The target was a bacterial protein containing a DUF402 domain. Its site combined a largely hydrophobic helical surface, bordered by charged residues, with an exposed strand nearby.

Target sequence: MSYDDHSGSFTQLDFGFGERAAKRYFAFDAKEKLQSYNLRNWQTAIPEAHLFILDDLACRKVLLYAPNAGLLVRDTPQQRYLFFTVVDLFLMPKTRVNRPIHRTQLELKGKWLIDLRNGRPFSHLDELFGVINDYLNRRKAIFHEIHACYGDYVGEEIGAGGIERRPEHWDKDYGATR

Starting minibinder, 74 residues: MKKEIIKELAKNLEEMKKFFLPDTKVEVEIKYDDDYPTIDITLEDKSEDAEENLALAIKLAEIFVYALEEVLDD

A model of the two together, with the target as the first chain:
């Protein structure tokens, strides 16, 4: 549903990706700041011109396509685009406003108060491919192992253990089969 | 210092974990063996939602590795 809010494109994007002969896949979501916010409703030190408010669920959605995923923001009042990779979302300062979820009372659902200056700015949408390629071309090999344990079953029944998630294996297989 | 940068990245991972994955245990060990760092990330979730939680946890661990790559490149 959040995908239907896209604008400024001749296509609507659920997942954007640069089609690549190099067998690398990148997915992104697009959001828009249509107009200036009323700061009466938001307590933040972020100047309104740089403020963007992102739903937790939208952020979680982008994170699920990691590591080659990101968020495109069209900032209509400032006539610019900002791009955030999942690494940017991970590294940038995190300011949240928690709005209680009335139904479950287990966790607070919140809004992320994002400072757009943490994103990579550009003026024209056709620059996006270059921005994505810059990210994809900076990868280097760091060996890592991920061990996952599920409930009372240690990695056996769920099959989600990332034991073979080595960087070179990831670079080889990603985008083809998963 | 690389040790301080890694420590800051671990704080970021813990903050993301607290927000999205409160029931998931995440442990990160980084070991330098000669010229290469090795990263051992252990994820554990014993809740009824373990499959969904660990799917996201694995992605956060991969983002952590990517973030480490970007920081160590400098």
């Amino acid at each position: 549903m959040s995908y239907d809010d896209h604008s400024g494109s001749f296509t609507q994007l659920d997942f954007g990706f640069g089609e690549r002969a190099a067998k690398r896949y990148f997915a992104f979501d697009a959001k828009e700041k249509l107009q200036s916010y009323n700061l009466r409703n938001w307590q933040t030190a972020i100047p309104e011109a740089h403020l963007f408010i992102l739903d937790d669920l939208a952020c979680r959605k982008v994170l699920l396509y990691a590591p080659n995923a990101g968020l495109l923001v069209r900032d209509t009042p400032q006539q610019r685009y900002l791009f955030f990779t999942v690494v940017d979302l991970f590294l940038m300062p995190k300011t949240r406003v928690n709005r209680p979820i009335h139904r479950t009372q287990l966790e607070l659902k919140g809004k992320w108060l994002i400072d757009l200056r943490n994103g990579r700015p550009f003026s024209h949408l056709d620059e996006l491919f270059g921005v994505i390629n810059d990210y994809l071309n900076r990868r280097k090999a760091i060996f890592h192992e991920i061990h996952a344990c599920y409930g009372d079953y240690v990695g056996e029944e769920i099959g989600a253990g990332g034991i073979e998630r080595r960087p070179e294996h990831w670079d080889k297989d990603y985008g083809a089969t998963r | 210092m690389k040790k301080e940068i890694i420590k800051e990245l671990a704080k970021n991972l813990e903050e993301m974990k607290k927000f999205f994955l409160p029931d998931t245990k995440v442990e990160v060990e980084i070991k330098y063996d000669d010229d290469y760092p090795t990263i051992d990330i252990t994820l554990e979730d014993k809740s009824e939602d373990a499959e969904e939680n660990l799917a996201l946890a694995i992605k956060l661990a991969e983002i952590f590795v990517y973030a480490l790559e970007e920081v160590l490149d400098d």

All structures and binding outcomes here were predictions, with no measured affinities behind them. Each variant was built from and compared with the best design so far, called the parent sequence.

Initially, the binder's second strand paired with the target's strand from Phe143 to Cys149. Its two helices covered the surface around the target's Leu63 and Phe90.

Changing Met16 to Lys and Glu69 to Asn likely made a far looser binder, and no reliable pose emerged. Met16 had packed against the target's Leu63, Phe90, Lys94 and Trp112, while Glu69 had formed a salt bridge with the target's Arg139. Putting a charge in that mostly hydrophobic patch was plausibly costly, although the two effects could not be separated.

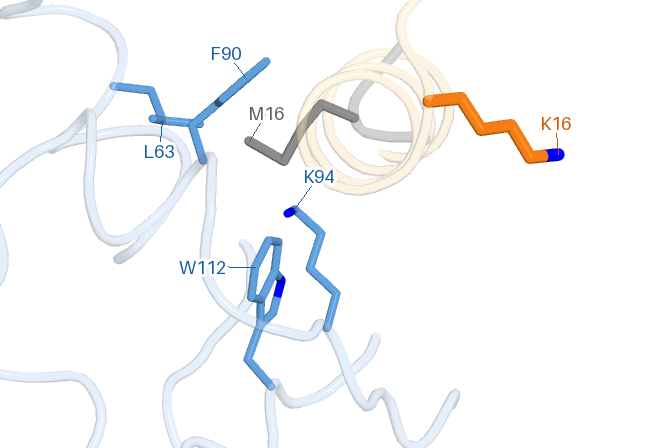
Met16 to Lys on the parent's pose, with the old side chain gray, the new one orange, and target residues Leu63, Phe90, Lys94 and Trp112 blue. Each close-up shows one of several predicted models, with close polar atoms joined by dashes; the discussion ignores those that don't recur across predictions.

Together, Phe19 to Asp, Ile39 to Trp, Ile58 to Phe and Leu60 to Phe sharply reduced predicted binding, leaving the binder's placement uncertain. Phe19, in the first helix, had rested on the target's Arg96 and Trp112, and Ile39 belonged to the paired strand. The other two had only grazed the target. Lost aromatic packing or crowding by three larger residues could have been responsible.

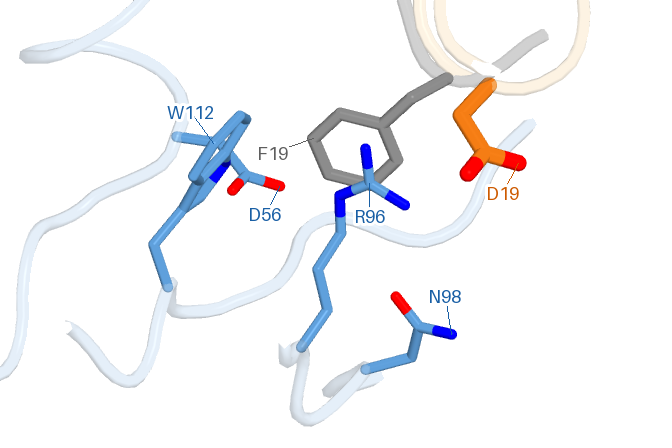
Phe19 to Asp on the parent's pose, near target Asp56, Arg96 and Trp112.

For Lys59 to Ala, the verdict was improved predicted binding, and this variant became the parent sequence. In the second helix, lysine had touched the target's Leu64 and Ala66 and hydrogen bonded to the latter's backbone. Alanine kept only the Leu64 contact, while the binder's Glu62 gained packing on the target's Ile146. A small, uncharged residue may have let the helix settle more comfortably.

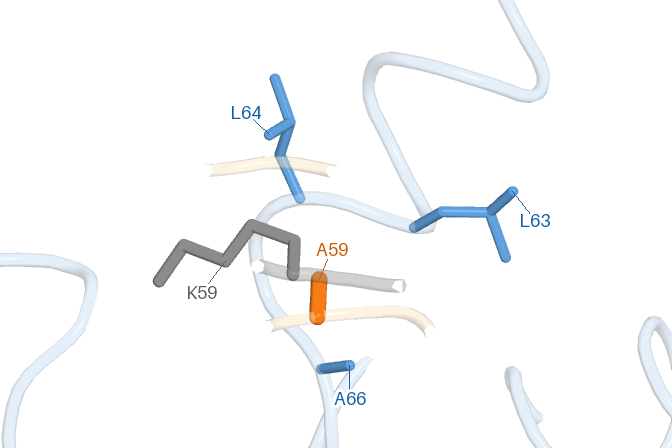
Lys59 to Ala beside target Leu63, Leu64 and Ala66.

With Ile58 to Asn and Leu68 to Val, the modelled grip was much looser than before, and no dependable pose was found. These second-helix residues had packed on the target's Ile146 and Ile142, respectively. Making one polar and shortening the other probably weakened the hydrophobic cover over the target's strand.

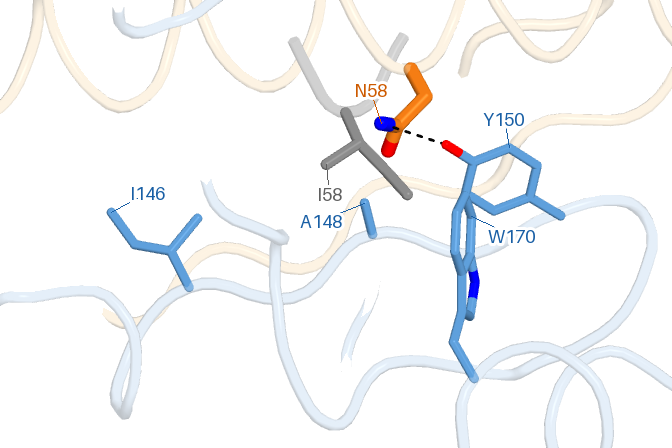
Ile58 to Asn near target Ile146, Ala148 and Tyr150.

The Glu51 to Lys variant was predicted to bind far less tightly than the parent sequence and had no convincing pose. Glu51, early in the second helix, had only brushed the target's Tyr150, so its contacts did not explain a loss this large.

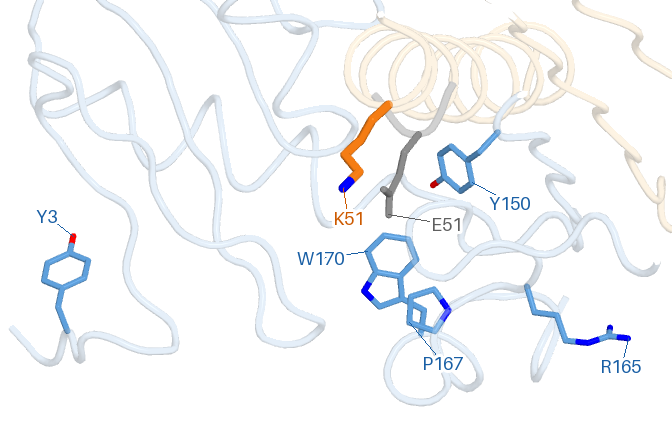
Glu51 to Lys near target Tyr150, Arg165 and Trp170.

Asp45 to Val with Leu56 to Asp likely loosened binding greatly, and the complex could not be modelled reliably. The loop residue Asp45 had made a backbone hydrogen bond to the target's Cys149, which valine could in principle keep. Leu56 had packed on the target's Arg60 and Leu64, making a partly buried aspartate the likelier, though unisolated, cause.

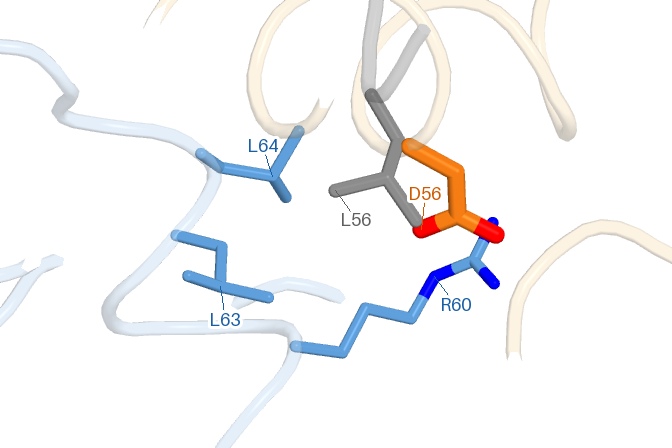
Leu56 to Asp on the parent's pose, beside target Arg60, Leu63 and Leu64.

In this binder, Ala59 to Glu greatly reduced expected binding and left no trustworthy pose. Alanine had sat against the target's Leu64. Since it had now outperformed both lysine and glutamate, the position appeared poorly suited to a long side chain of either charge.

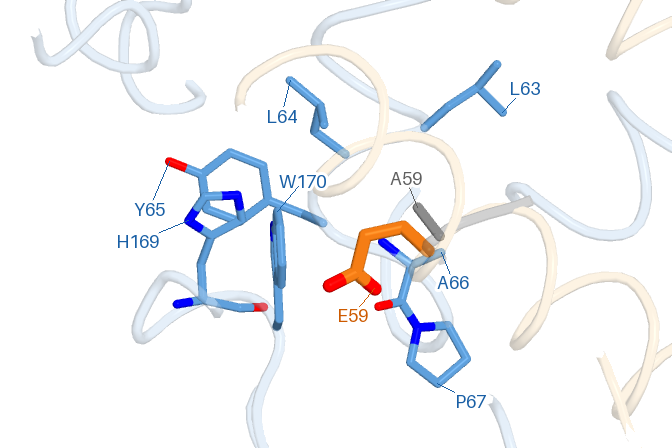
Ala59 to Glu on the parent's pose, near target Leu64, Ala66 and Pro67.

The bottom line on Phe19 to Glu was much poorer predicted binding, with the placement unresolved. The ring had packed on the target's Arg96. Although an acid might seem a natural partner for arginine, the result suggested that a broad nonpolar surface mattered more here.

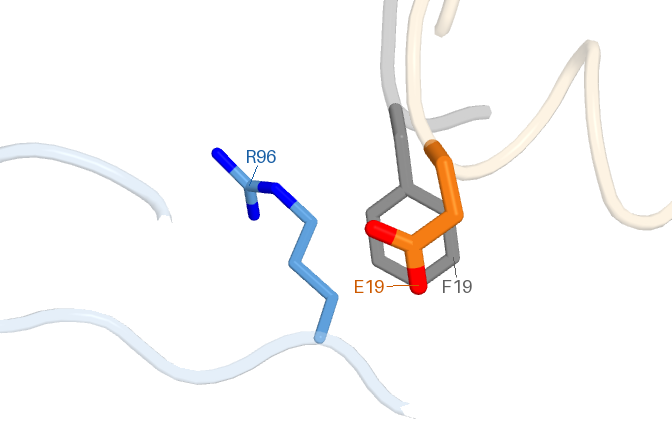
Phe19 to Glu beside target Arg96.

The Thr42 to Ser variant had a tighter computed grip and became the parent sequence. Threonine, in the paired strand, had made only glancing contact with the target's His147, and serine made no lasting contact. Elsewhere, the binder's Tyr36 gained a hydrogen bond to the target's Glu145, and its Glu62 packed on the target's His144. The benefit was probably indirect.

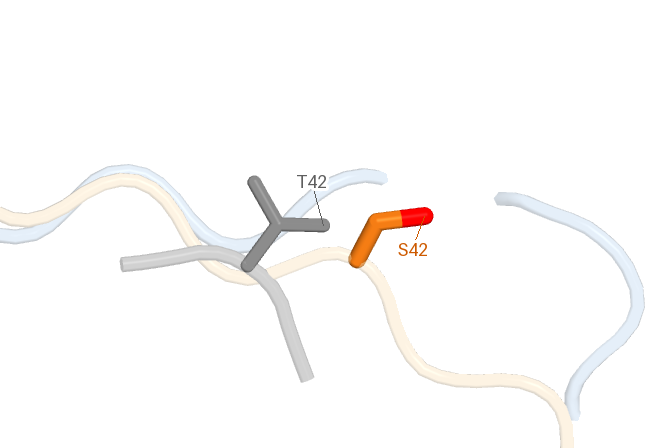
Thr42 to Ser, with the parent laid onto the new pose and no target residue close enough to draw.

The variant combining Phe19 to Gln and Glu51 to Arg was predicted to bind less tightly. Glutamine still touched the target's Arg96 and Trp112 and hydrogen bonded to its Asp56, while arginine gained packing on the target's Tyr150. However, the binder's Tyr36 lost its hold on the target's Glu145. Neither change was isolated, but the outcome agreed with the earlier losses at both positions.

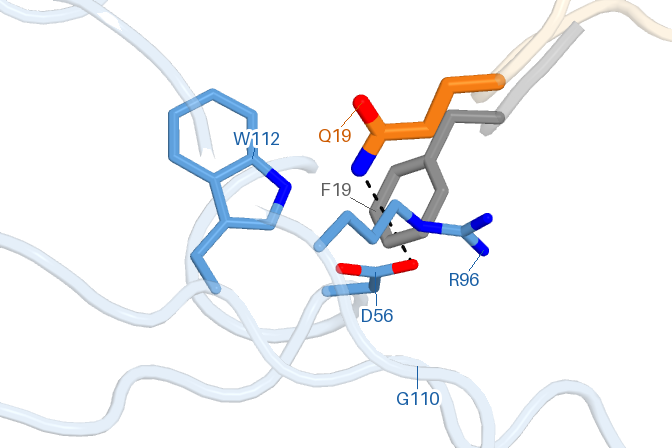
Phe19 to Gln among target Asp56, Arg96 and Trp112.

Pro22 to Thr, Tyr36 to Leu, Ile39 to Val and Phe64 to Leu together likely made a looser binder. Position 22 stayed clear of the target, and position 64 still touched the target's Phe90. Leu36 lost tyrosine's contacts with the target's Phe143 and Glu145. Ile39, whose backbone by then paired with the target's Glu145 and His147, had also packed on its Ile146. Val39 lost that packing and paired with Phe143 and Glu145 instead, so a slipped strand may have contributed.

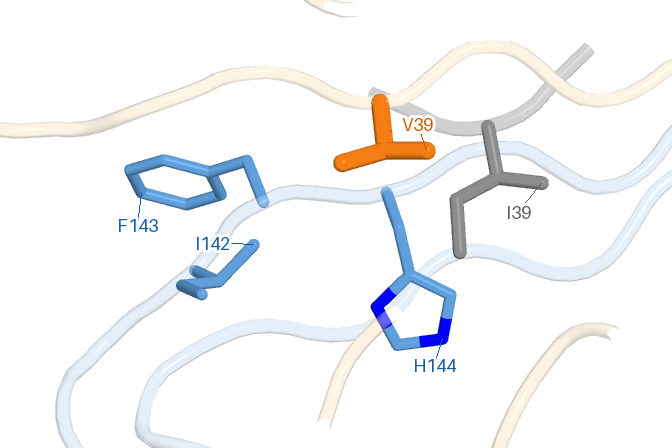
Ile39 to Val, with the parent laid onto the new pose, near target Ile142, Phe143 and His144.

Phe20 to Glu reduced modelled binding and produced a different pose. The ring had nestled among the target's Asp56, Cys59, Arg60, Leu63 and Trp112. Glutamate instead met the target's Asn68 and formed a salt bridge with its Arg139, suggesting that the aromatic residue had anchored the first helix.

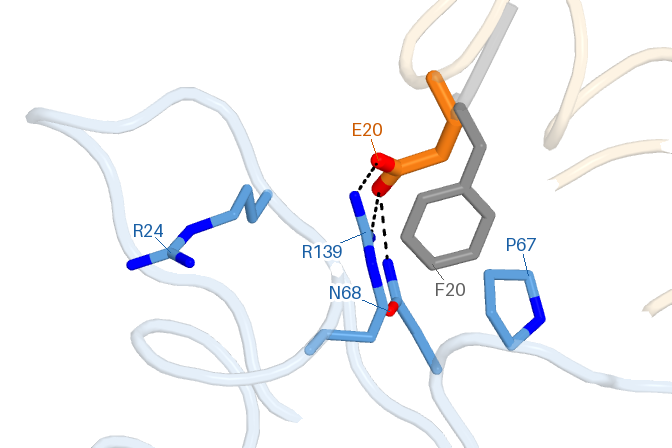
Phe20 to Glu, with the parent laid onto the new pose, near target Asn68 and Arg139.

Glu69 to Ser came out with poorer predicted binding. Both residues packed on the target's Ile142, and the parent sequence already lacked the original salt bridge. The pose shifted, however, bringing the binder's Asp40 close to the target's like-charged Glu145 and breaking the hydrogen bond from the binder's Tyr36. The cost seemed to lie in that rearrangement more than in the local contact.

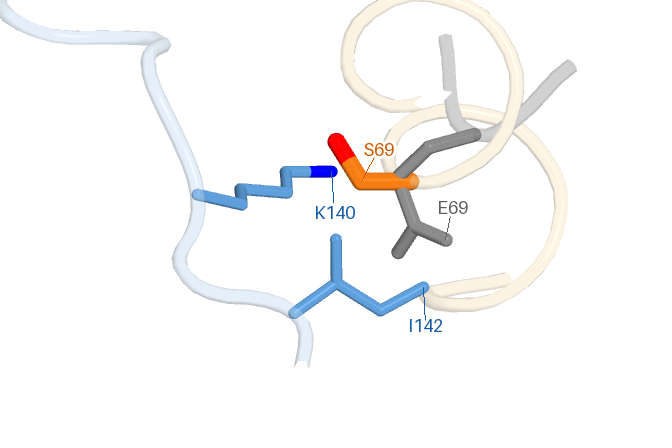
Glu69 to Ser beside target Lys140 and Ile142.

The Tyr66 to Trp variant's predicted grip was far looser than before. Tryptophan kept tyrosine's contacts with the target's Pro67, Arg139 and Ile142 and added Val87 and Tyr135. Meanwhile, the binder's Pro37 lost the target's Ile142, and its Val71 lost the target's Leu91. The larger ring may have wedged the surfaces apart despite touching more residues itself.

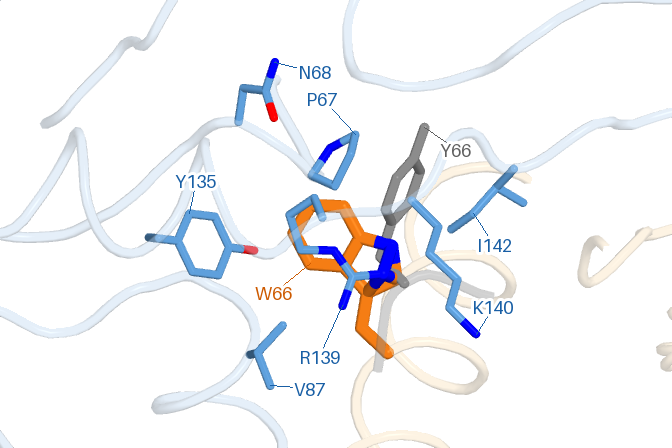
Tyr66 to Trp among target Pro67, Val87, Tyr135, Arg139 and Ile142.

A variant carrying Pro37 to Val, Ala55 to Glu, Tyr66 to Thr and Glu69 to Ser was computed to bind more tightly and became the parent sequence. Valine supplied the backbone NH that proline lacked, pairing with the target's Phe143 as well as Glu145. Glu55 only skimmed the target's Leu64. Thr66 fitted against the target's Pro67, Val87 and Arg139, and Ser69 against its Lys140 and Ile142. Better strand pairing and less bulk at 66 were plausible reasons, but no change could be credited alone. Ser69, unfavorable by itself, was at least tolerated in this company.

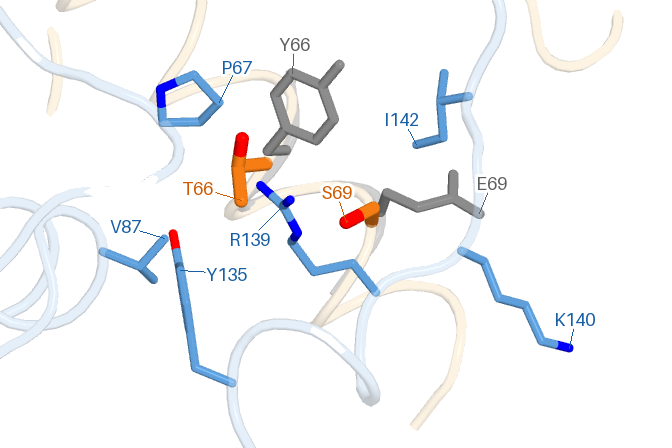
Tyr66 to Thr and Glu69 to Ser, with the parent laid onto the new pose, near target Pro67, Val87, Arg139, Lys140 and Ile142.

Glu55 to Val likely left the binder neither tighter nor looser, and was not kept. Valine packed more closely on the target's Leu64, but the binder's Leu54 lost the target's Tyr150. This peripheral position appeared tolerant of different chemistries.

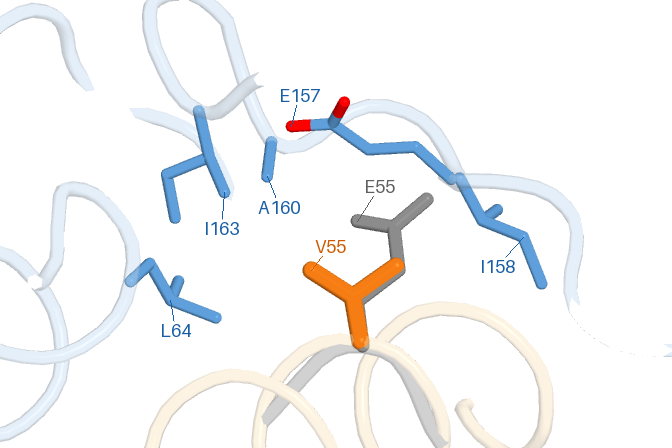
Glu55 to Val, with the parent laid onto the new pose, near target Leu64 and Ile158.

Thr38 to Val with Glu70 to Ile boosted predicted binding, and both were kept. Threonine had lightly touched the target's Glu145 and His147, whereas valine packed on its Trp170. Glu70 had contacted the target's Val87, and isoleucine extended this to Tyr135 and Arg139. Both changes replaced polar groups with nonpolar packing, which probably helped, though their shares were unknown.

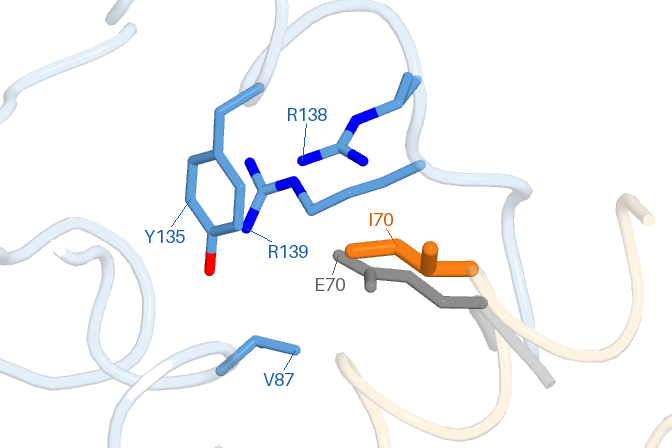
Glu70 to Ile among target Val87, Tyr135, Arg138 and Arg139.

That variant was the best overall, with a confidently modelled interface and far better predicted binding than the start. It carried Val37, Val38, Ser42, Glu55, Ala59, Thr66, Ser69 and Ile70.

Final sequence: MKKEIIKELAKNLEEMKKFFLPDTKVEVEIKYDDDYVVIDISLEDKSEDAEENLELAIALAEIFVTALSIVLDD

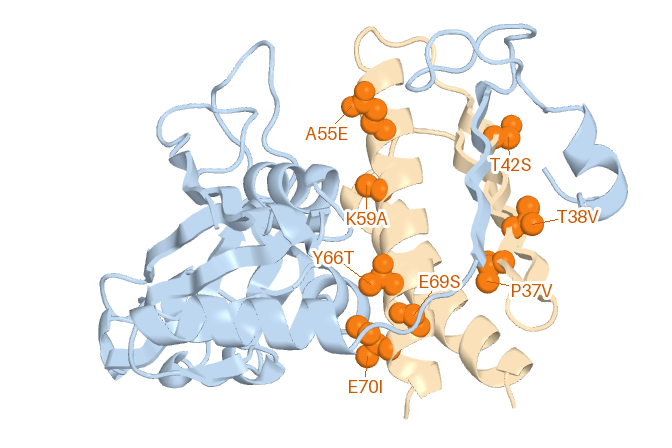
The final complex, with the target pale blue, the binder pale orange and changed side chains as orange spheres.

Overall, the predictions favored a binder strand whose backbone at 37, 39, 41 and 43 paired with the target from Phe143 to Gly151, two residues out of step with the starting arrangement. Tyr36 and Val38 packed on the target's Trp170 alongside it. In the first helix, they favored aromatic rings at 19 and 20 against the target's Arg96, Trp112 and Leu63, with Met16 nearby. In the second, the preferred design held hydrophobic residues at 56, 58, 63, 64, 68 and 70, covering the target's Leu64, Val87, Phe90, Ile142 and Ala148. It also had a small, neutral residue at 59 and, as part of a combination, compact ones at 66 and 69.

The predictions argued against acids at 19 and 20, long charged residues at 59, tryptophan at 66 and, for unclear reasons, a positive charge at 51. Charges at 16 and 56 were also suspect, though tested only alongside other changes.